# Editing a minibinder against a Rothia AIG2-like protein

The target is a gamma-glutamylcyclotransferase AIG2-like domain-containing protein from Rothia.

Target sequence: MIEHLPVFVYGTLRPGGSNEHVFGPARRTHLPAVLAGFEMVTNGSYPYILAMPTVQDVTGQDAGTPLVQGTLVFVDSADWASTAARLDALEGTDPRRPIHDGNLYNRVQLTVTTEDGAKHLAWVYVPPASAQPTLRQRYPLVPGNDWLAR

Starting binder sequence: MSEEELKALEDFRDALLAAMEQFKEKYRENAEVKTALERMLRELSSENLTEETLYKVFEEFKDMRWDNGYPP

This is the structural model for those sequences.
Amino acid sequence: MIEHLPVFVYGTLRPGGSNEHVFGPARRTHLPAVLAGFEMVTNGSYPYILAMPTVQDVTGQDAGTPLVQGTLVFVDSADWASTAARLDALEGTDPRRPIHDGNLYNRVQLTVTTEDGAKHLAWVYVPPASAQPTLRQRYPLVPGNDWLAR
Amino acid sequence: MSEEELKALEDFRDALLAAMEQFKEKYRENAEVKTALERMLRELSSENLTEETLYKVFEEFKDMRWDNGYPP
Repeated sequence: MIEHLPVFVYGTLRPGGSNEHVFGPARRTHLPAVLAGFEMVTNGSYPYILAMPTVQDVTGQDAGTPLVQGTLVFVDSADWASTAARLDALEGTDPRRPIHDGNLYNRVQLTVTTEDGAKHLAWVYVPPASAQPTLRQRYPLVPGNDWLAR
Repeated sequence: MSEEELKALEDFRDALLAAMEQFKEKYRENAEVKTALERMLRELSSENLTEETLYKVFEEFKDMRWDNGYPP
């Protein structure tokens, strides 16, 4: 019942990441992509991406919006329901309540940009809003917002 | 419950089992965590597993991950 959209992955689920195997035999294709407006922190084992507070109050001096580096994964429609269930289980997302403060990660829809400049609506796993201030205070930034380059 | 919904629920359970085995290996030196995971794995593997028990174990494992190195 989950809408069939590509998934933007930015951590252990990326090609070459430690949890890539969670996709299993699902037929899929990948494109490099970025997510604007988030910064990445880590507890050493896993990344978290955190929504930036309003940071663009510097008029006339555009420092650029932070970009999270990731991969946009297009899963074959026939494999999507099974894949979504596997991702929710790994990410600690209740599939009945994909946006819920009790989740480890919420599953939300965000727009990402591929290298050709095209924009894609995608599923993204992000910490619940209630947890983000604690994560921001507790954990160091990942340089370059790129888990695999760290 | 439709056949598609049942399949998704089974995939969810199977993925939880896999994640729990991975977590148990990572925390193999923590007897308290290991003992709790072994109980949860037995509950998920029961032939009498209900949807209610599945989500109860999901919540327990989520809380364990929160407490032991997977804070949100």

Every structure and binding outcome here is a computational prediction, not a measurement.

1. What does Y70W do at the end of the binder's third helix? Result: no real change in predicted binding, so the starting design remains the reference. Tyrosine rests against the target's Y46, and tryptophan does the same. The larger ring finds no additional partner, which suggests that either aromatic can serve here.

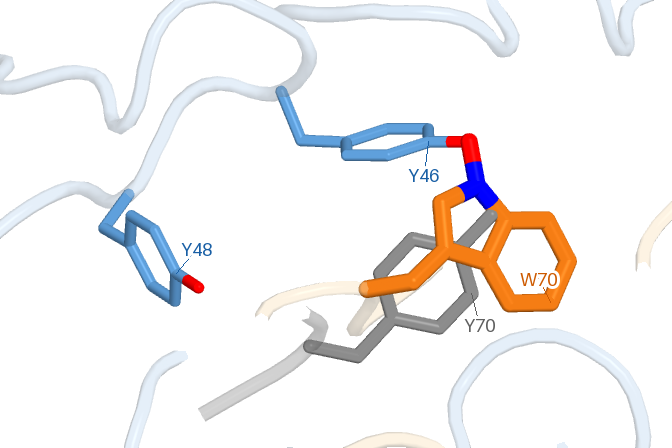
Y70W beside target Y46 and Y48, with the old side chain in gray, the new one in orange and target residues in blue. In every panel, a dashed line is a polar contact in that particular model; the text follows the consensus of the predictions, so the two can differ.

2. How does P71H, in the binder's tail, fare? Result: a predicted gain, and this design becomes the reference. Proline hydrogen-bonds to target Y48 through its backbone. Histidine bonds to Y48 with its side chain and also lies against target L104, so a ring that can both bond and pack plausibly offers more. Contacts shift elsewhere too: binder Q22 gains a hydrogen bond to target H21, while binder D11 and G69 lose theirs to S82 and N43.

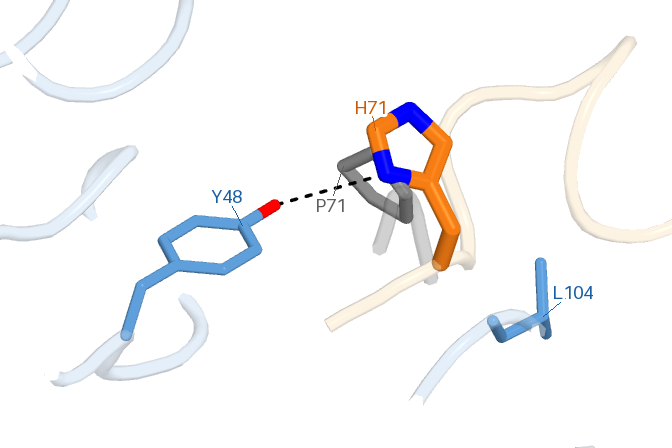
P71H with target Y48 and L104, the old binder laid onto the new pose.

3. What happens with F12A in the first helix and R65M in the third? Result: the pair scores far below the reference and is dropped. F12 covers target D88, A89 and P95, whereas alanine makes no lasting contact. Methionine keeps R65's packing against target L104 but cannot donate its hydrogen bonds to the backbone of A89 and L90. Either loss could be costly, and this step cannot separate them.

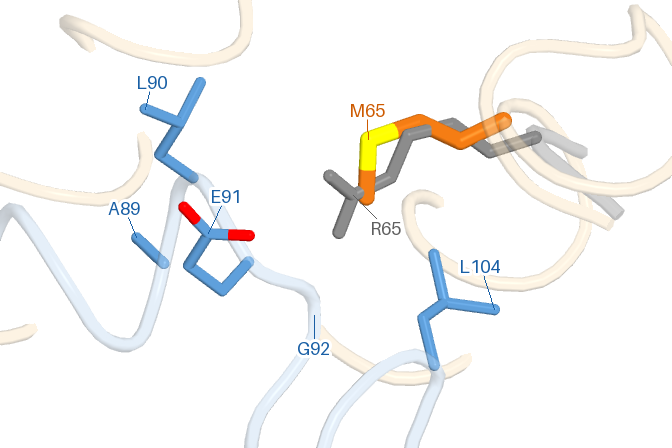
R65M with target A89, L90, E91, G92 and L104.

4. How do D11Y and A15R, a turn apart on the first helix, affect the design? Result: a large predicted loss, so neither is kept. In the reference, D11 only grazes target A81, S82 and A85, and A15 sits against A85 and R86. The variant has no reliable pose, so its contacts cannot be read. Two bulky side chains may crowd the target's helix, and the new arginine may repel R86.

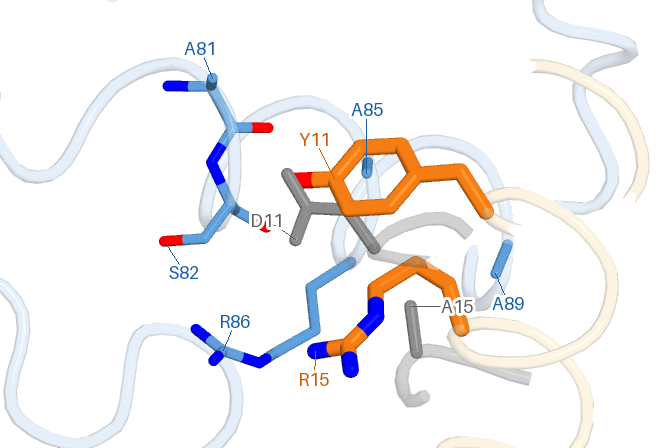
D11Y and A15R with target A81, S82, A85, R86 and A89.

5. What comes of pairing A19S in the first helix with E59Y in the third? Result: the design scores level with the reference, which stays. Position 19 hardly reaches the target as either alanine or serine. E59 forms a salt bridge with target R97 but sits near the like charge of D94. Tyrosine instead hydrogen-bonds to D94 and H100 and packs against both and G102. The new contacts may simply offset the lost bridge.

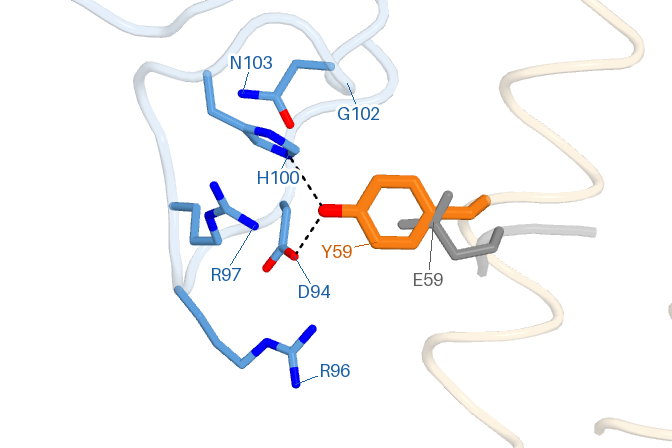
E59Y with target D94, R96, R97, H100, G102 and N103.

6. And A15V in the first helix, with G69E in the third? Result: the pair scores above the reference, and both edits are carried forward alongside P71H. A15 touches target A85 and R86, while valine reaches V22, R86, A89 and L90, a largely hydrophobic patch that seems to suit a small branched side chain. G69 has no stable contact, but glutamate packs against and hydrogen-bonds to target Y46, and its backbone bonds to N43. The pose also shifts, with binder D11 regaining its bond to target S82 and binder Q22 losing its bonds to N19 and H21. Neither edit can take the credit alone.

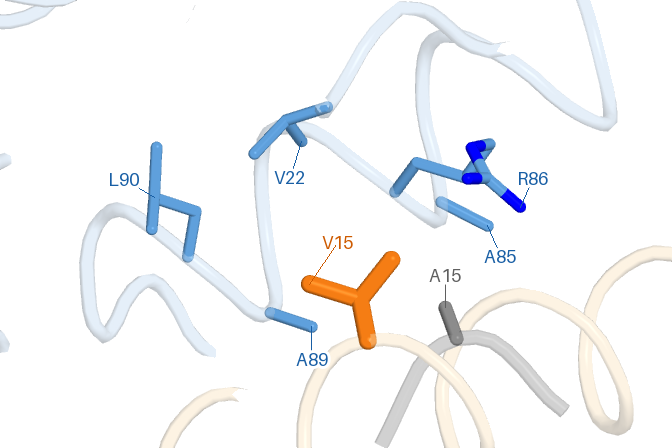
A15V with target V22, A85, R86, A89 and L90.

7. Where does F12D, combined with E69L, leave the design? Result: far below the reference, and the model no longer places the binder with confidence. Both edits are discarded. F12 lies across target A85, D88, A89 and P95, and aspartate would trade that ring for a negative charge near D88. Leucine, meanwhile, cannot make E69's side-chain hydrogen bond to target Y46. Both are plausible causes.

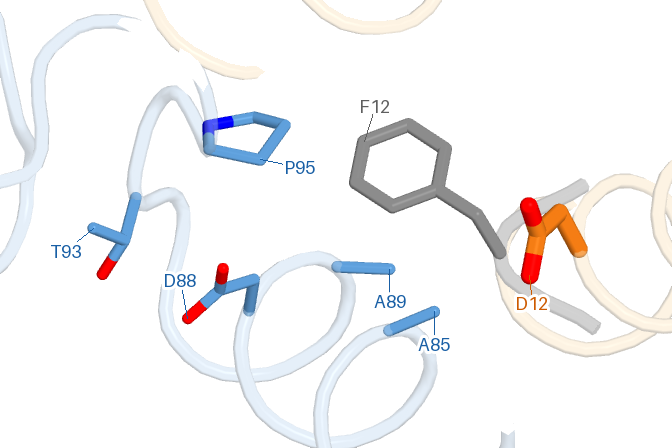
F12D with target A85, D88, A89, T93 and P95.

8. What is the effect of D11A on its own? Result: predicted binding is essentially unchanged, and the reference keeps D11. Aspartate makes a hydrogen bond to target S82 and a salt bridge with R86. Alanine gives up both while still touching the same residues. These polar links appear to add little, perhaps because water competes well for them.

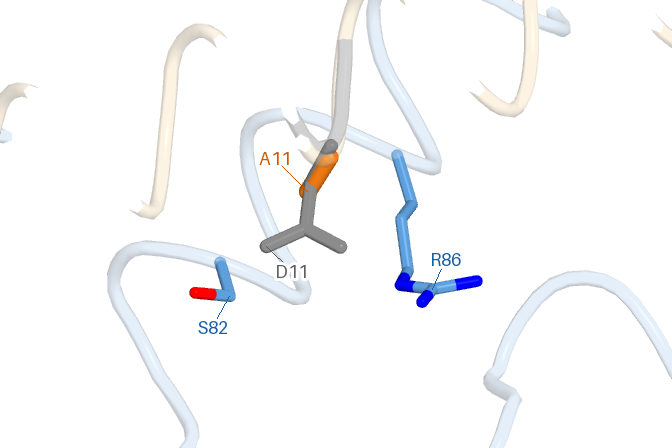
D11A with target S82 and R86.

9. What about Y55F, in the third helix? Result: a tie with the reference, so the edit is not adopted. Phenylalanine sits against target P95 and R96 just as tyrosine does, suggesting that the hydroxyl is dispensable. At the other end of the interface, binder H71 loses the hydrogen bond it makes to target R138 in the current reference, at no evident cost.

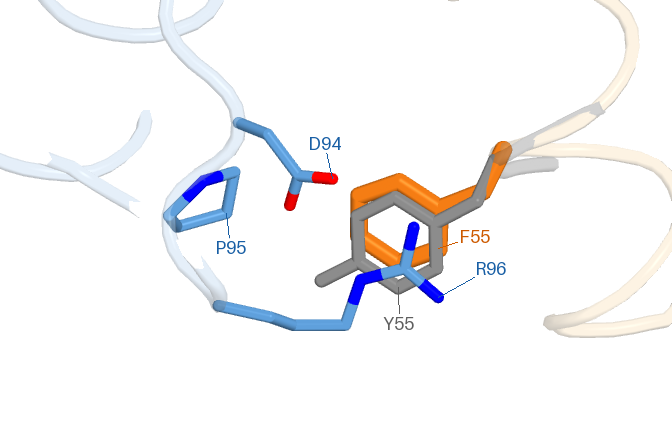
Y55F with target D94, P95 and R96.

10. How does the binder respond to F12L together with K62R? Result: the predicted loss is large, and the reference stands. Of the patch that F12 covers, leucine reaches only target A89. Arginine keeps K62's hydrogen bond to the backbone of target G102, but loses contact with N103 and comes near the positive R97. Binder E59 also loses its salt bridge with R97. The reduced packing at position 12 is a likely cause, though the edits come together.

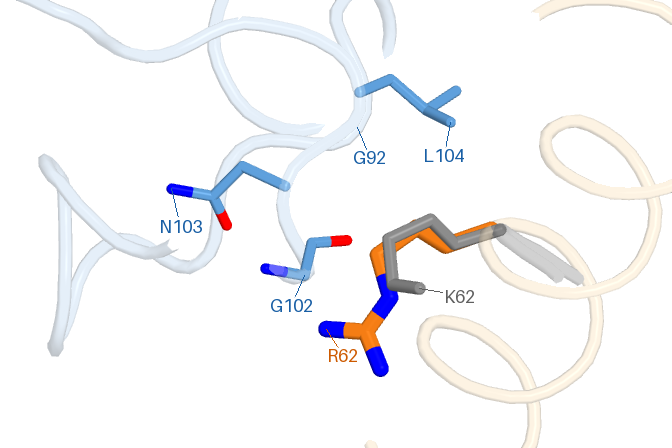
K62R with target G92, G102, N103 and L104.

11. What if K62R is paired with N68Y, also in the third helix? Result: neither a predicted gain nor a loss, and the reference is unchanged. Arginine reproduces lysine's backbone bond to target G102 and its packing against G102, N103 and L104. Position 68 has no persistent target contact before or after. Since arginine is tolerated here, F12L looks the likelier culprit in step 10.

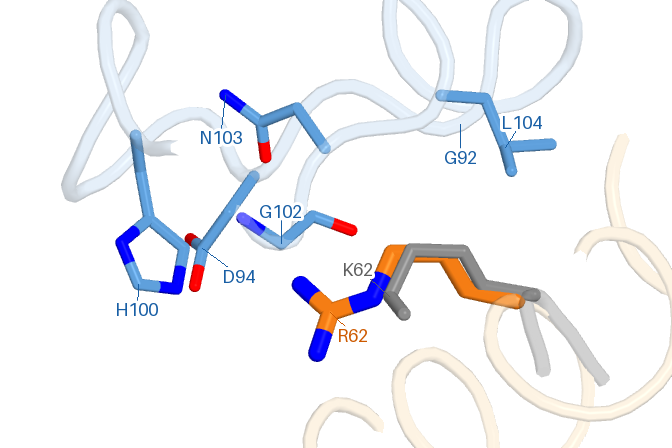
K62R with target G92, D94, H100, G102, N103 and L104.

12. What does the single edit Y55D do? Result: it scores far below the reference and is set aside. Tyrosine packs against target P95 and R96, but with aspartate no dependable pose emerges. Since phenylalanine is tolerated, the loss probably comes from removing the ring's broad surface, from adding a negative charge near target D94, or both. The nearby positive R96 does not rescue it.

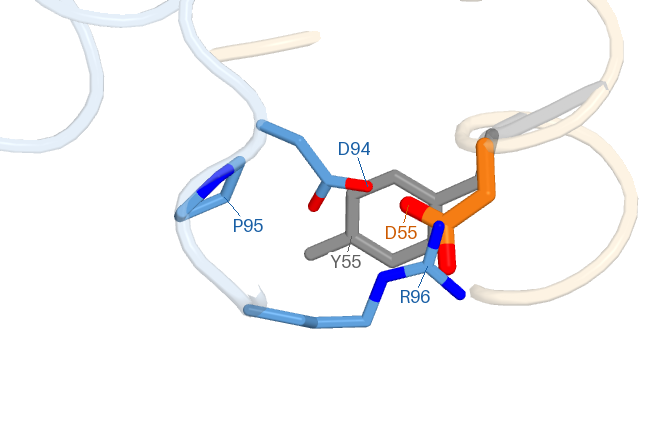
Y55D with target D94, P95 and R96, the variant laid onto the earlier design's pose.

13. How do E4Q and L16F, both in the first helix, play out? Result: a large predicted loss, and neither goes forward. E4 touches target A81, a contact that glutamine does not hold. Position 16 only brushes target A89 as either leucine or phenylalanine. Further away, binder F58 loses contact with target D94, and binder K62 rearranges against the target's loop. These modest changes do not explain so large a drop.

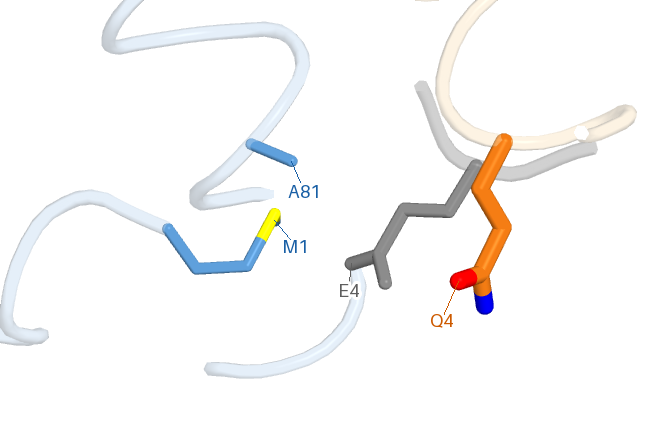
E4Q with target M1 and A81.

14. What happens when Y55F and K62R are combined? Result: the design scores about the same as the reference, which is retained. Phenylalanine preserves the packing against target P95 and R96, and arginine preserves the contacts with G102, N103 and L104. Binder E59 switches its salt bridge from target R97 to R96. Both edits conserve the local chemistry, which probably explains why so little changes.

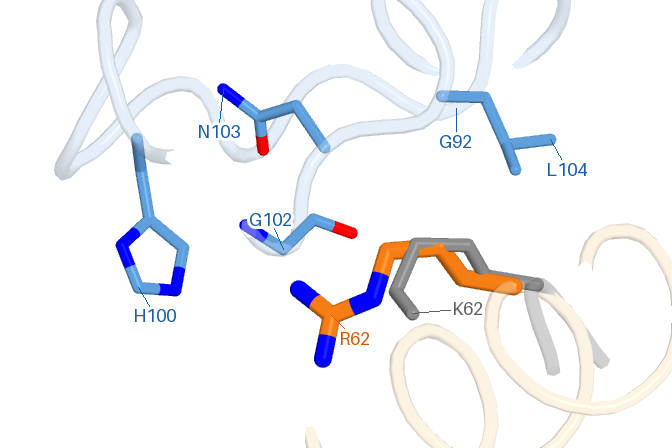
K62R with target G92, H100, G102, N103 and L104.

15. What do A8V in the first helix and W66R in the third bring? Result: no appreciable predicted change, so neither is taken up. A8 skims target A81 and A85, whereas valine packs against A81 as binder E4 loses that contact. Arginine retains W66's contact with target L104 and adds a hydrogen bond to the backbone of G102. Its long side chain seems able to stand in for the ring.

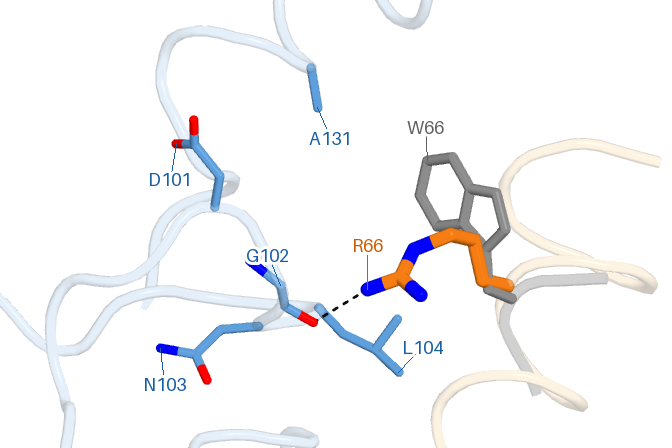
W66R with target D101, G102, N103, L104 and A131.

16. How about K62R and W66R, a helical turn apart? Result: they score on a par with the reference and are not kept. Both arginines hydrogen-bond to the backbone of target G102, and both maintain their predecessors' contact with L104. However, R62 sits near the like charge of target R97, and binder Y70 loses its packing against Y46 and its backbone bond to Y48. The added bond may be offset by these changes, or may just be worth little.

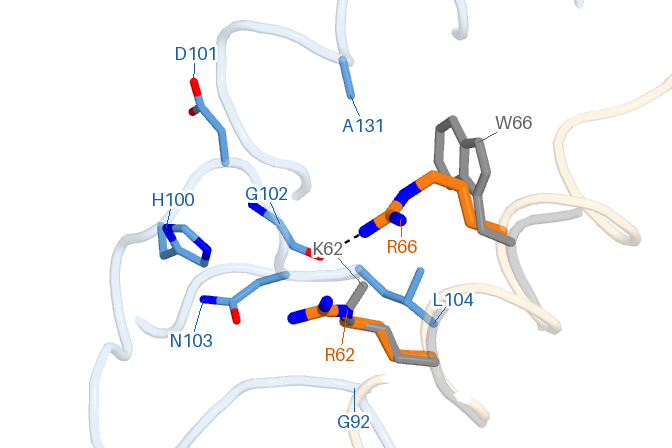
K62R and W66R with target G92, H100, D101, G102, N103, L104 and A131.

17. What does K62R do by itself? Result: predicted binding holds steady, and the reference keeps its lysine. Arginine makes the same backbone bond to target G102 and the same packing against G102, N103 and L104. It is again close to target R97, with no net penalty. This strengthens the inference that the loss in step 10 comes from F12L, alone or in combination.

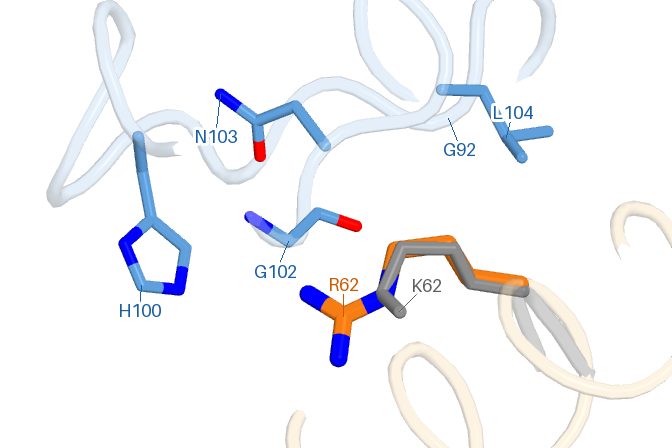
K62R with target G92, H100, G102, N103 and L104.

18. How does Y70W fare in the current reference, with E69 and H71 on either side? Result: it scores neither above nor below, so tyrosine stays. Y70 now nestles among target Y46, Y48, L104 and Y105, with backbone hydrogen bonds to Y48 and Y139. Tryptophan extends the packing to A131 and L135 but loses the bond to Y139. As in step 1, the larger ring brings no predicted advantage.

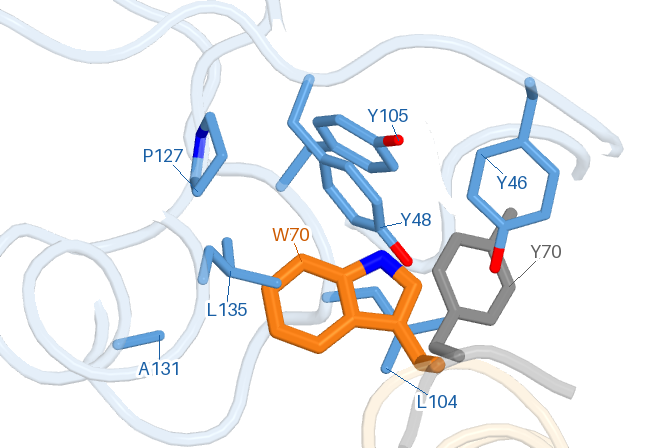
Y70W with target Y46, Y48, L104, Y105, P127, A131 and L135.

The best design overall is the one from step 6. It carries A15V, G69E and P71H, and scores far above the starting design, with a confidently predicted interface.

Final binder sequence: MSEEELKALEDFRDVLLAAMEQFKEKYRENAEVKTALERMLRELSSENLTEETLYKVFEEFKDMRWDNEYHP

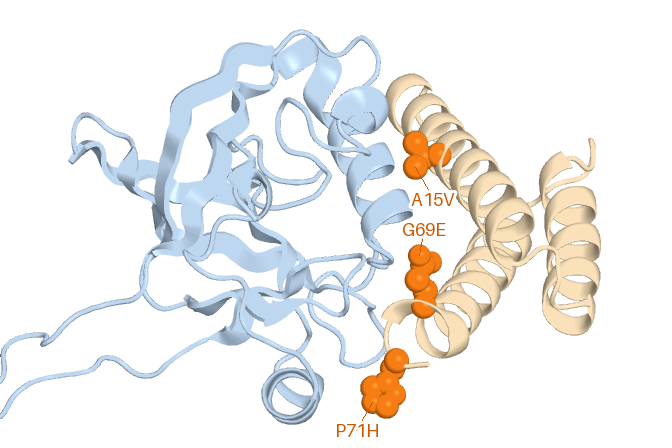
The whole final complex, with the target in pale blue, the binder in pale orange and the side chains that differ from the start as orange spheres.

So what does this target want from a binder? The predictions favor aromatic rings on either side of target P95. At binder position 55, tyrosine or phenylalanine serves. At position 12, they favor keeping phenylalanine: every design that replaces it shows a large predicted loss, although each carries a second edit. Nearby, they favor a small hydrophobic side chain at position 15, facing target V22, A89 and L90, with the caveat that valine's gain is shared with G69E.

Along the third helix, the predictions favor lysine or arginine at position 62, bonding to the backbone of target G102. Binder R65, which bonds to the backbone of A89 and L90, looks worth keeping but is never edited alone. Binder F58 lies against target G92, T93 and D94 and is untested. At the binder's far end, the favored arrangement is glutamate at 69 against target Y46, tyrosine or tryptophan at 70, and histidine at 71, which meets target R138 in the final pose.

The predictions argue against aspartate at 55 and against smaller or acidic side chains at 12. They also disfavor bulky residues at 11 and 15 together and, for unclear reasons, E4Q with L16F. The edits D11A, E59Y and W66R all appear in designs that tie with the reference, so a hydrogen bond or salt bridge gained or lost need not change predicted binding. Preserving the aromatic packing around target P95 appears to matter more.